# Recognition of a Flavobacteriaceae response regulator domain by a helical minibinder

A phenylalanine projects from a helix of the target, a response regulatory domain-containing protein from Flavobacteriaceae. Around it lie an isoleucine, a glutamine, a lysine and a neighboring proline-bearing loop. The starting design, a 63-residue minibinder, laid two helices against this surface.

Target sequence: MKVLYLDDDTISRFLVCQAVKDKYEIDAVEKAEEAFELAKNNDYEILLIDINLNDPNIDGFGVLEKLKTFSHLKDSTYIAHTNYFGEEWKLKCIDGGFHYYNPKPFMLSEFEKLIKK

Starting binder: SEKERKLKEVKELKKLLIKMFKKLEDMIENPGGKYSIEEIERYALEVTLFTKSYFEFKDEVNQ

The two are predicted to dock like this:
Amino acid sequence: MKVLYLDDDTISRFLVCQAVKDKYEIDAVEKAEEAFELAKNNDYEILLIDINLNDPNIDGFGVLEKLKTFSHLKDSTYIAHTNYFGEEWKLKCIDGGFHYYNPKPFMLSEFEKLIKK
Amino acid sequence: SEKERKLKEVKELKKLLIKMFKKLEDMIENPGGKYSIEEIERYALEVTLFTKSYFEFKDEVNQ
């Protein structure tokens, strides 16, 4: 199982990568452009996407929309991983097209409940 | 060398961890009521999880 993780925050990327290092392959990138290049050339079962990327041109919903245009990622699982928490944000993420909402901080046990491993 | 690169990474991660503790201190002071209790609790959990991951990585590099 391979994960693509997009987040501009160095702390979050380190925490996630360290937490999954012995269980899942993960490509963690800072910028949407890096995520698109990896997604174009690779298969990922899980796409973990931060909503706020500190980029005036795109947020996590925009990234989700573009990633879903790649035919080989059509059936992948899309998870929002964000500092925005609460029922309102959970509903926004689901209505925006994410399969799951996973608020920060990253916890491997909660992540595994979402992907049923 | 690769070990020297990873030792530099440990140093940078330590700086980030120290910054996280400083931010948590500011959140606990809660100037102007800027933070909810849930925000403070979630950040404290993040600091705890990062601390565990930092020392795990540091030990791996020193092996």
């Amino acid at each position: 199982m391979k994960v693509l993780y997009l987040d501009d925050d160095t702390i979050s990327r380190f925490l996630v990568c360290q937490a999954v290092k012995d269980k899942y392959e993960i490509d963690a990138v800072e910028k949407a452009e890096e995520a698109f290049e990896l997604a174009k050339n690779n298969d990922y079962e899980i796409l973990l996407i931060d909503i706020n990327l500190n980029d005036p041109n795109i947020d996590g919903f925009g990234v989700l929309e573009k990633l879903k245009t790649f035919s080989h990622l059509k059936d992948s699982t899309y998870i929002a991983h964000t500092n925005y928490f609460g029922e309102e944000w959970k509903l926004k993420c689901i209505d925006g097209g994410f399969h799951y909402y996973n608020p920060k901080p990253f916890m491997l046990s909660e992540f595994e409940k979402l992907i049923k491993k | 060398s690769e070990k020297e690169r990873k030792l530099k990474e440990v140093k940078e991660l330590k700086k980030l961890l120290i910054k996280m503790f400083k931010k948590l201190e500011d959140m606990i002071e809660n100037p102007g009521g800027k933070y909810s209790i849930e925000e403070i609790e979630r950040y404290a959990l993040e600091v705890t999880l990062f601390t565990k991951s930092y020392f795990e990585f540091k030990d791996e590099v020193n092996q």

All structures and outcomes here are predictions, untested by experiment. Each variant was made from, and compared with, the best design so far; only improvements were carried forward. Residues belong to the binder unless assigned to the target.

## 1. Leu16Met + Tyr54Pro

Leu16, in the first helix, packed against target Thr10 and Ile11; Tyr54, in the second, grazed target Phe14. The pair was computed to be strongly unfavorable. No reliable binding mode emerged, perhaps because proline, lacking a backbone NH, disturbed the second helix.

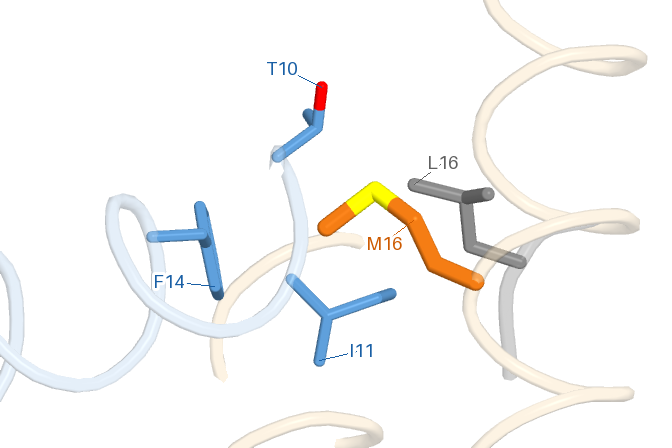
Leu16Met beside target Thr10, Ile11 and Phe14, with the old side chain gray, the new one orange and target residues blue. Dashes in these pictures mark polar contacts in a single prediction; only those that persist from model to model count as bonds in the text.

## 2. Ile18Pro + Gly32Asn

Neither Ile18, in the first helix, nor Gly32, in the connecting loop, made lasting target contact. The computed effect was favorable, and both mutations were kept. The new residues also stayed off the interface, but Arg42 gained packing against target Pro105, and Glu46 against target Ile11. A subtle repositioning of the helices is possible, though the contacts do not establish a cause.

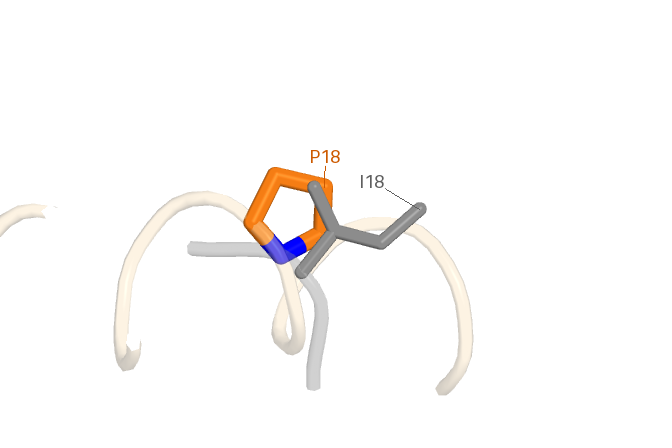
Ile18Pro, with no target residue close enough to draw.

## 3. Arg42Gly + Glu60Pro

In the second helix, Arg42 lay against target Phe85, Pro103 and Pro105 and hydrogen-bonded to the target backbone at Pro103 and Lys104. Glu60 formed a salt bridge with target Lys21. Replacing both was computed to be highly unfavorable. Gly42 only brushed target Pro105 and Pro60 had no stable contact, so the binder had probably lost anchors at both ends of this helix.

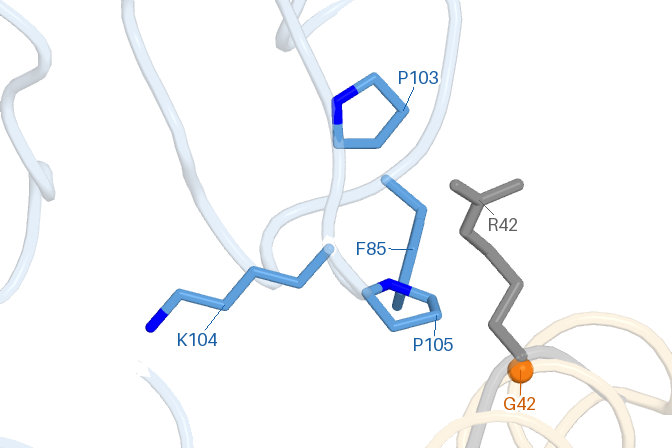
Arg42Gly with target Phe85, Pro103, Lys104 and Pro105.

## 4. Phe50Leu + Phe57Val

These second-helix rings both touched target Phe14, with Phe50 also reaching target Ile11 and Phe57 target Gln18. The variant was computed to be strongly unfavorable and could not be placed with confidence. Smaller aliphatic groups may have covered the target's ring too poorly.

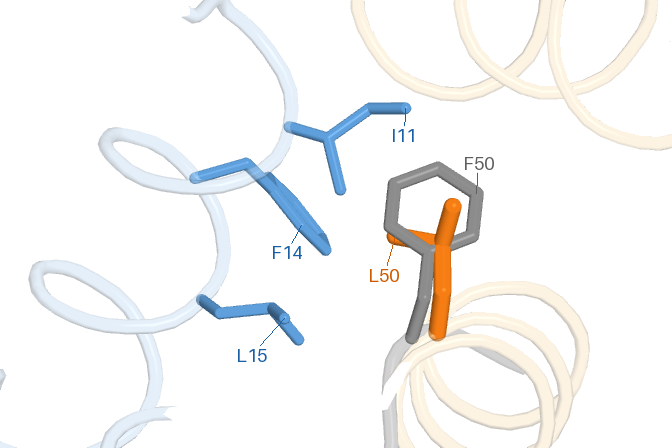
Phe50Leu with target Ile11, Phe14 and Leu15.

## 5. Glu46Tyr + Phe50Ile

Glu46 packed against target Ile11 and Pro105, near the like charge of target Asp9; Phe50 covered target Ile11 and Phe14. The computed outcome was markedly unfavorable. Tyr46 hydrogen-bonded to target Ser12 and touched target Leu15 and Pro105, while Ile50 met target Ile11 and Leu15 but no longer Phe14. The new bonds and the removal of a repulsive charge apparently could not offset that lost aromatic contact.

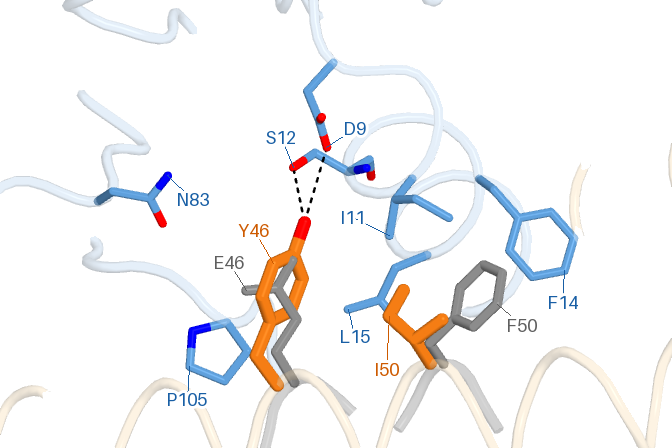
Glu46Tyr + Phe50Ile amid target Asp9, Ile11, Ser12, Phe14, Leu15 and Pro105.

## 6. Asp26Tyr + Gly33Ser

Asp26, in the first helix, and Gly33, in the loop, had no regular target partners. The variant was computed to be about neutral and was set aside. Glu46 lost its contact with target Ile11, but both new residues remained outside the interface, which probably explains the tolerance.

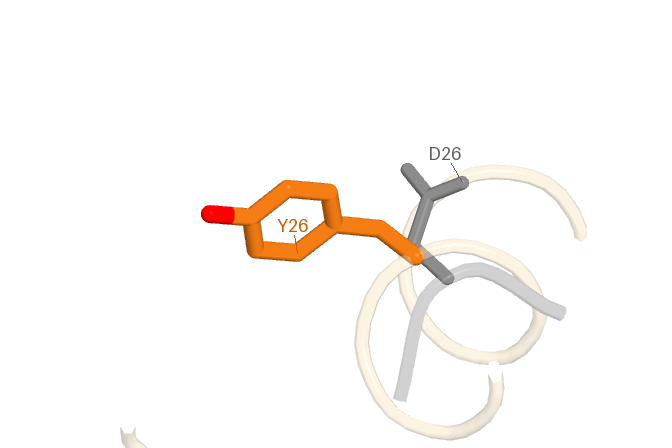
Asp26Tyr, with no target residue within drawing range.

## 7. Leu16Tyr + Leu49Trp + Phe57Ser

Leu16 touched target Thr10 and Ile11, Leu49 rested on target Pro105, and Phe57 lay against target Phe14 and Gln18. Together the mutations were computed to be severely unfavorable. With no dependable complex to inspect, crowding by tryptophan and loss of the Phe57 ring were both plausible causes.

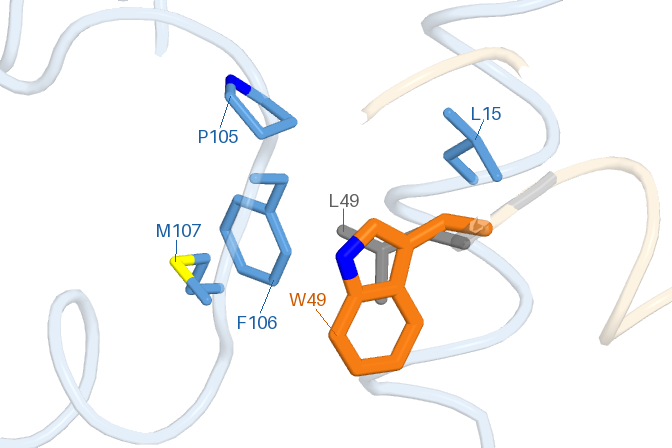
Leu49Trp with target Leu15, Pro105, Phe106 and Met107.

## 8. Arg42Glu + Phe50Leu

Arg42 engaged target Phe85 and the stretch from Pro103 to Pro105, while Phe50 packed on target Ile11 and Phe14. The computed effect was strongly unfavorable, leaving the binding mode uncertain. Glutamate cannot donate arginine's hydrogen bonds to backbone carbonyls, although losing the Phe50 ring could have mattered as much.

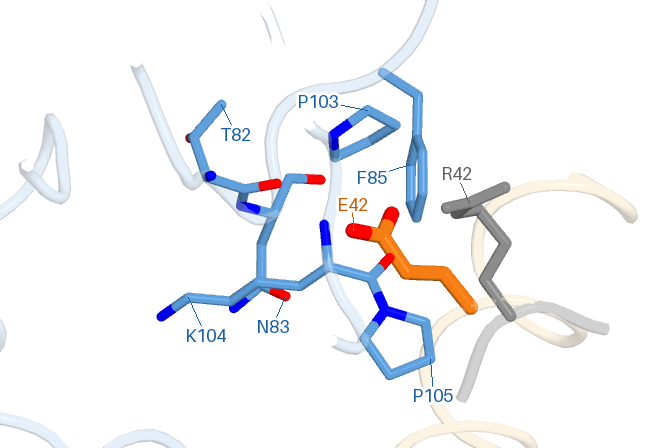
Arg42Glu, superimposed on the earlier design's pose, near target Phe85, Pro103, Lys104 and Pro105.

## 9. Leu16Phe + Ser53Ala

Leu16 contacted target Thr10 and Ile11, and Ser53, in the second helix, sat against target Phe14 and Gln18. This pair was computed to be favorable and became the best design so far. Both positions kept their partners, while Glu46 lost contact with target Ile11. Alanine suits both a helix and an aromatic neighbor, and phenylalanine adds nonpolar surface, so either might have helped.

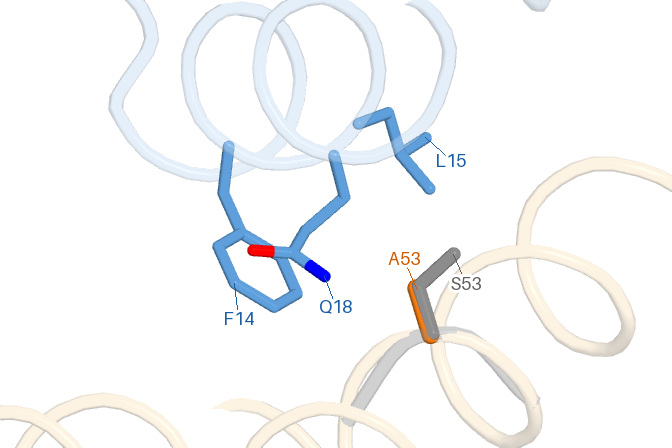
Ser53Ala with target Phe14, Leu15 and Gln18.

## 10. Phe16Gln + Glu46His

Phe16 packed against target Thr10 and Ile11; Glu46 touched target Pro105 and lay near target Asp9. The outcome was computed to be unfavorable. Gln16 retained only target Ile11, His46 stayed on target Pro105, and Arg42 gained a hydrogen bond to the backbone of target Pro103. Placing a polar amide against isoleucine may have cost more than relieving the charge repulsion returned.

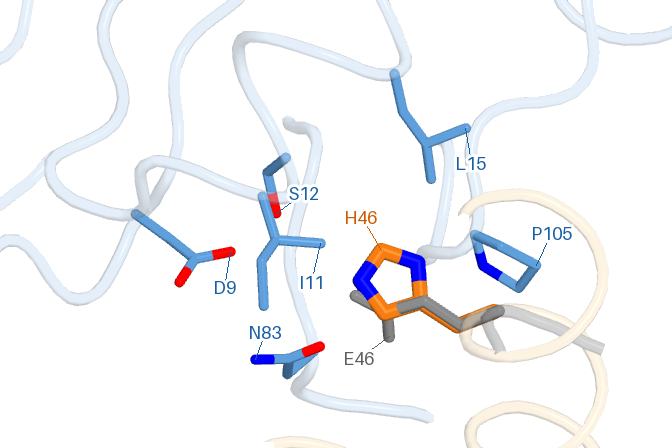
Glu46His with target Asp9, Ile11, Ser12, Leu15, Asn83 and Pro105.

## 11. Arg42Ser + Glu46Met + Glu60Asp

Arg42 touched target Phe85 and Pro103 and bonded to the backbone of target Lys104. Glu46 met target Pro105, and Glu60 paired with target Lys21. The combination was computed to be highly unfavorable. The binder shifted, none of the new residues held a contact, and Glu38 left target Phe85. Serine and aspartate may have been too short to reach the former partners.

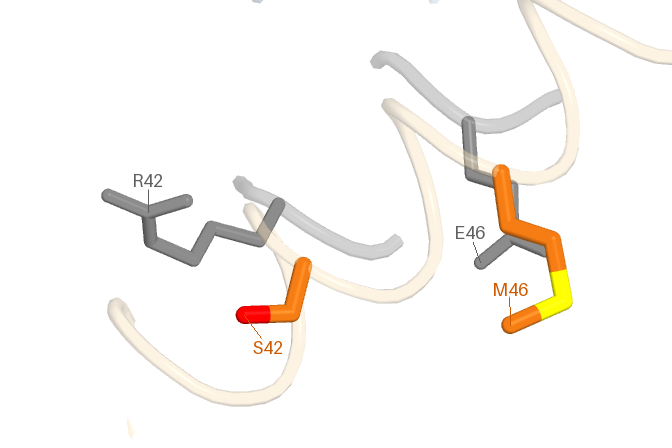
Arg42Ser + Glu46Met, with the old binder superimposed on the new pose and no target residue near enough to draw.

## 12. Phe16Leu + Ile37Glu + Ala44Lys

Phe16 lay against target Thr10 and Ile11, whereas Ile37 and Ala44, in the second helix, had no persistent target contacts. The computed result was favorable, and all three mutations were adopted. The restored Leu16 touched only target Ile11, Glu37 and Lys44 stayed off the interface, and Glu39 gained packing against target Phe85. The new charges may have suited the binder's own surface, but the contacts leave the gain largely unexplained.

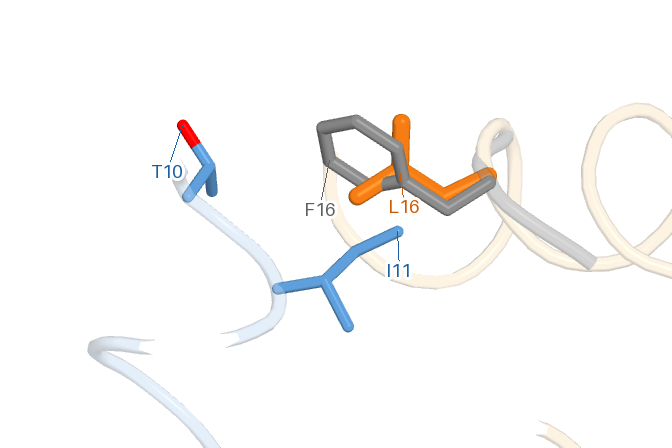
Phe16Leu with target Thr10 and Ile11.

## 13. Glu39Asp + Arg42Phe + Glu60Tyr

Glu39 and Arg42 shared target Phe85, with Arg42 also covering target Pro103 and Pro105. Glu60 hydrogen-bonded to target Gln18 and paired with target Lys21. The variant was computed to be strongly unfavorable, with no trustworthy placement. Rings probably could not reproduce the flexible reach and charge of arginine and glutamate.

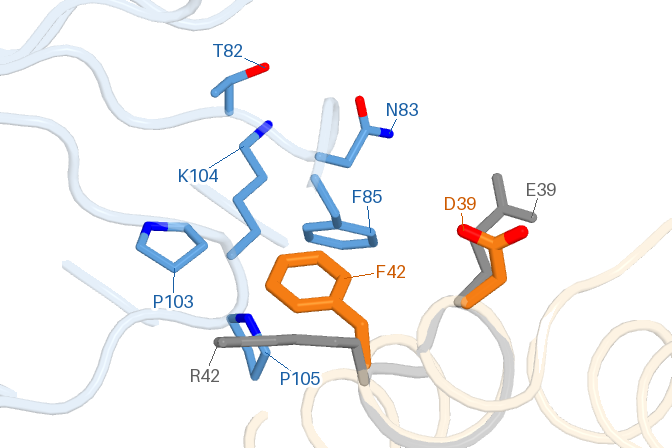
Arg42Phe + Glu39Asp, superimposed on the earlier design's pose, near target Phe85, Pro103, Lys104 and Pro105.

## 14. Ala53Met + Phe57Trp

Ala53 and Phe57, a helical turn apart, both packed against target Phe14 and Gln18. Enlarging them was computed to be severely unfavorable. No convincing complex formed, suggesting too little room for the combined bulk.

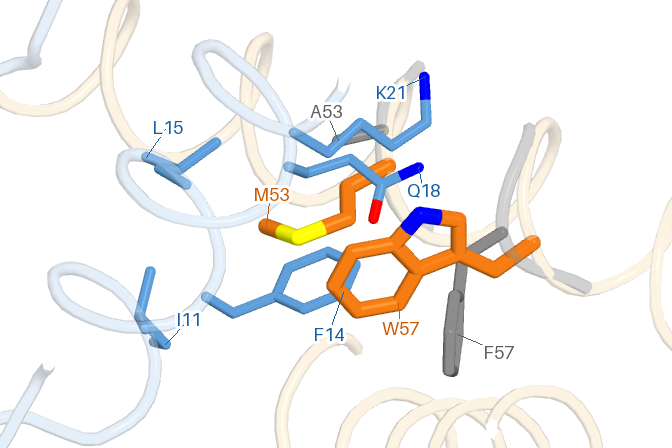
Ala53Met + Phe57Trp, superimposed on the earlier design's pose, near target Phe14, Leu15, Gln18 and Lys21.

## 15. Glu9Trp + Glu56Tyr

Glu9, in the first helix, skimmed target Phe14; Glu56, in the second, formed a salt bridge with target Lys21. The computed effect was markedly unfavorable, and the binder's position became uncertain. Tyrosine removed a charge complementary to the lysine, and tryptophan may have crowded target Phe14.

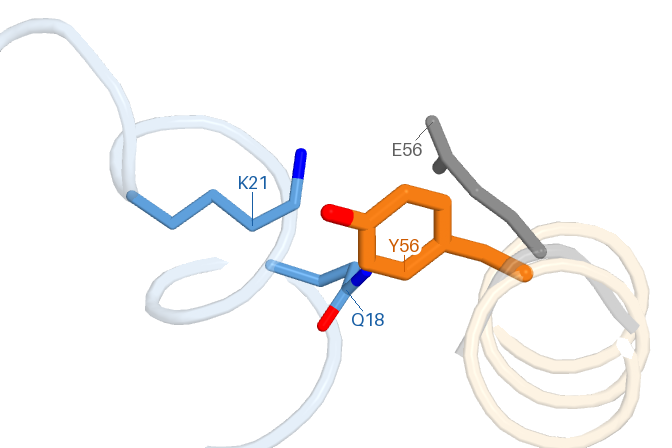
Glu56Tyr, superimposed on the earlier design's pose, with target Gln18 and Lys21.

## 16. Glu9Gln + Glu37Lys + Tyr54Phe

Glu9 and Tyr54 lightly touched target Phe14, and Glu37 had no lasting partner. These mutations were computed to make little difference and were not retained. Contacts stayed as they were, suggesting that these peripheral positions accept conservative changes and that the negative charge at 37 was dispensable.

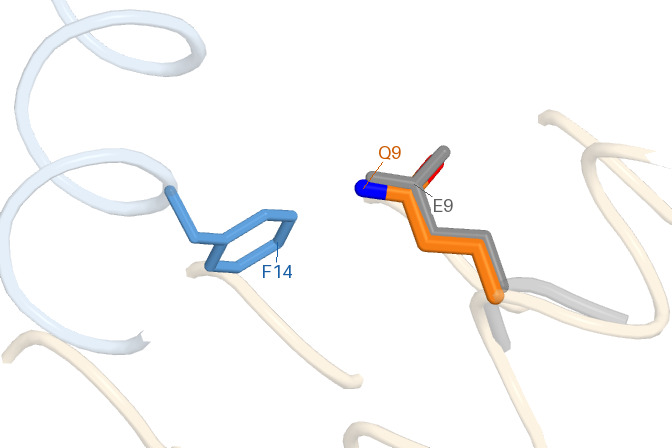
Glu9Gln with target Phe14.

## 17. Leu49Phe + Glu60Tyr

Leu49 packed against target Pro105, while Glu60 engaged target Gln18 and Lys21. The pair was computed to be strongly unfavorable and gave no well-defined complex. Phenylalanine may have overfilled the space beside the proline, and tyrosine could not preserve the salt bridge.

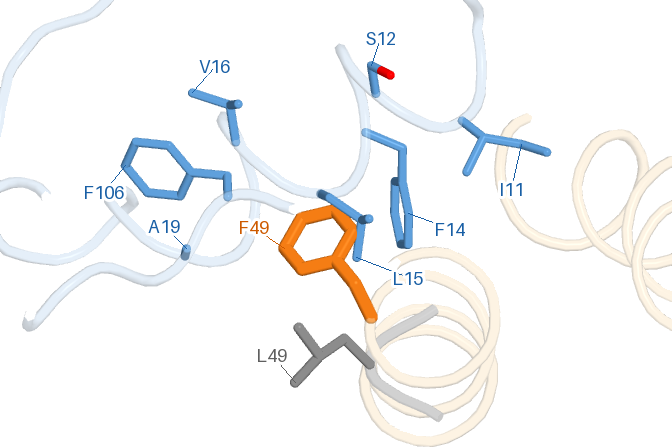
Leu49Phe, superimposed on the earlier design's pose, near target Ile11, Phe14, Leu15 and Phe106.

## The resulting design

Variant 12 was the best overall, carrying Ile18Pro + Gly32Asn + Ile37Glu + Ala44Lys + Ser53Ala. It was computed to be far more favorable than the start, with a confidently predicted interface, although only Ala53 among the new residues touched the target.

Final binder: SEKERKLKEVKELKKLLPKMFKKLEDMIENPNGKYSEEEIERYKLEVTLFTKAYFEFKDEVNQ

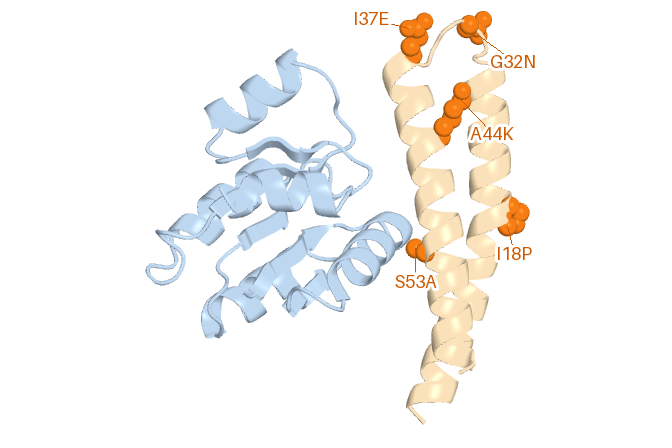
The final complex, with the target pale blue, the binder pale orange and side chains differing from the start as orange spheres.

## What the target wants

The predictions favored a close nonpolar fit around target Ile11 and Phe14: phenylalanines at binder positions 50 and 57, a small residue such as alanine at 53, and hydrophobic support from Leu13, Leu16 and Met20. At one end of the interface, they favored the long side chain of Arg42 across target Phe85, Pro103 and Pro105, with Leu45 and Leu49 against Pro105. At the other, they favored glutamates at 56 and 60 facing target Lys21.

Because mutations came in groups, these individual preferences remain inferences. The predictions argued against replacing Arg42, shrinking the two phenylalanines, adding bulk at 49, 53 or 57, making position 16 polar, giving up the glutamates facing the lysine, or putting proline in the second helix. Even Glu46, despite its proximity to target Asp9, was never replaced in a favorable variant.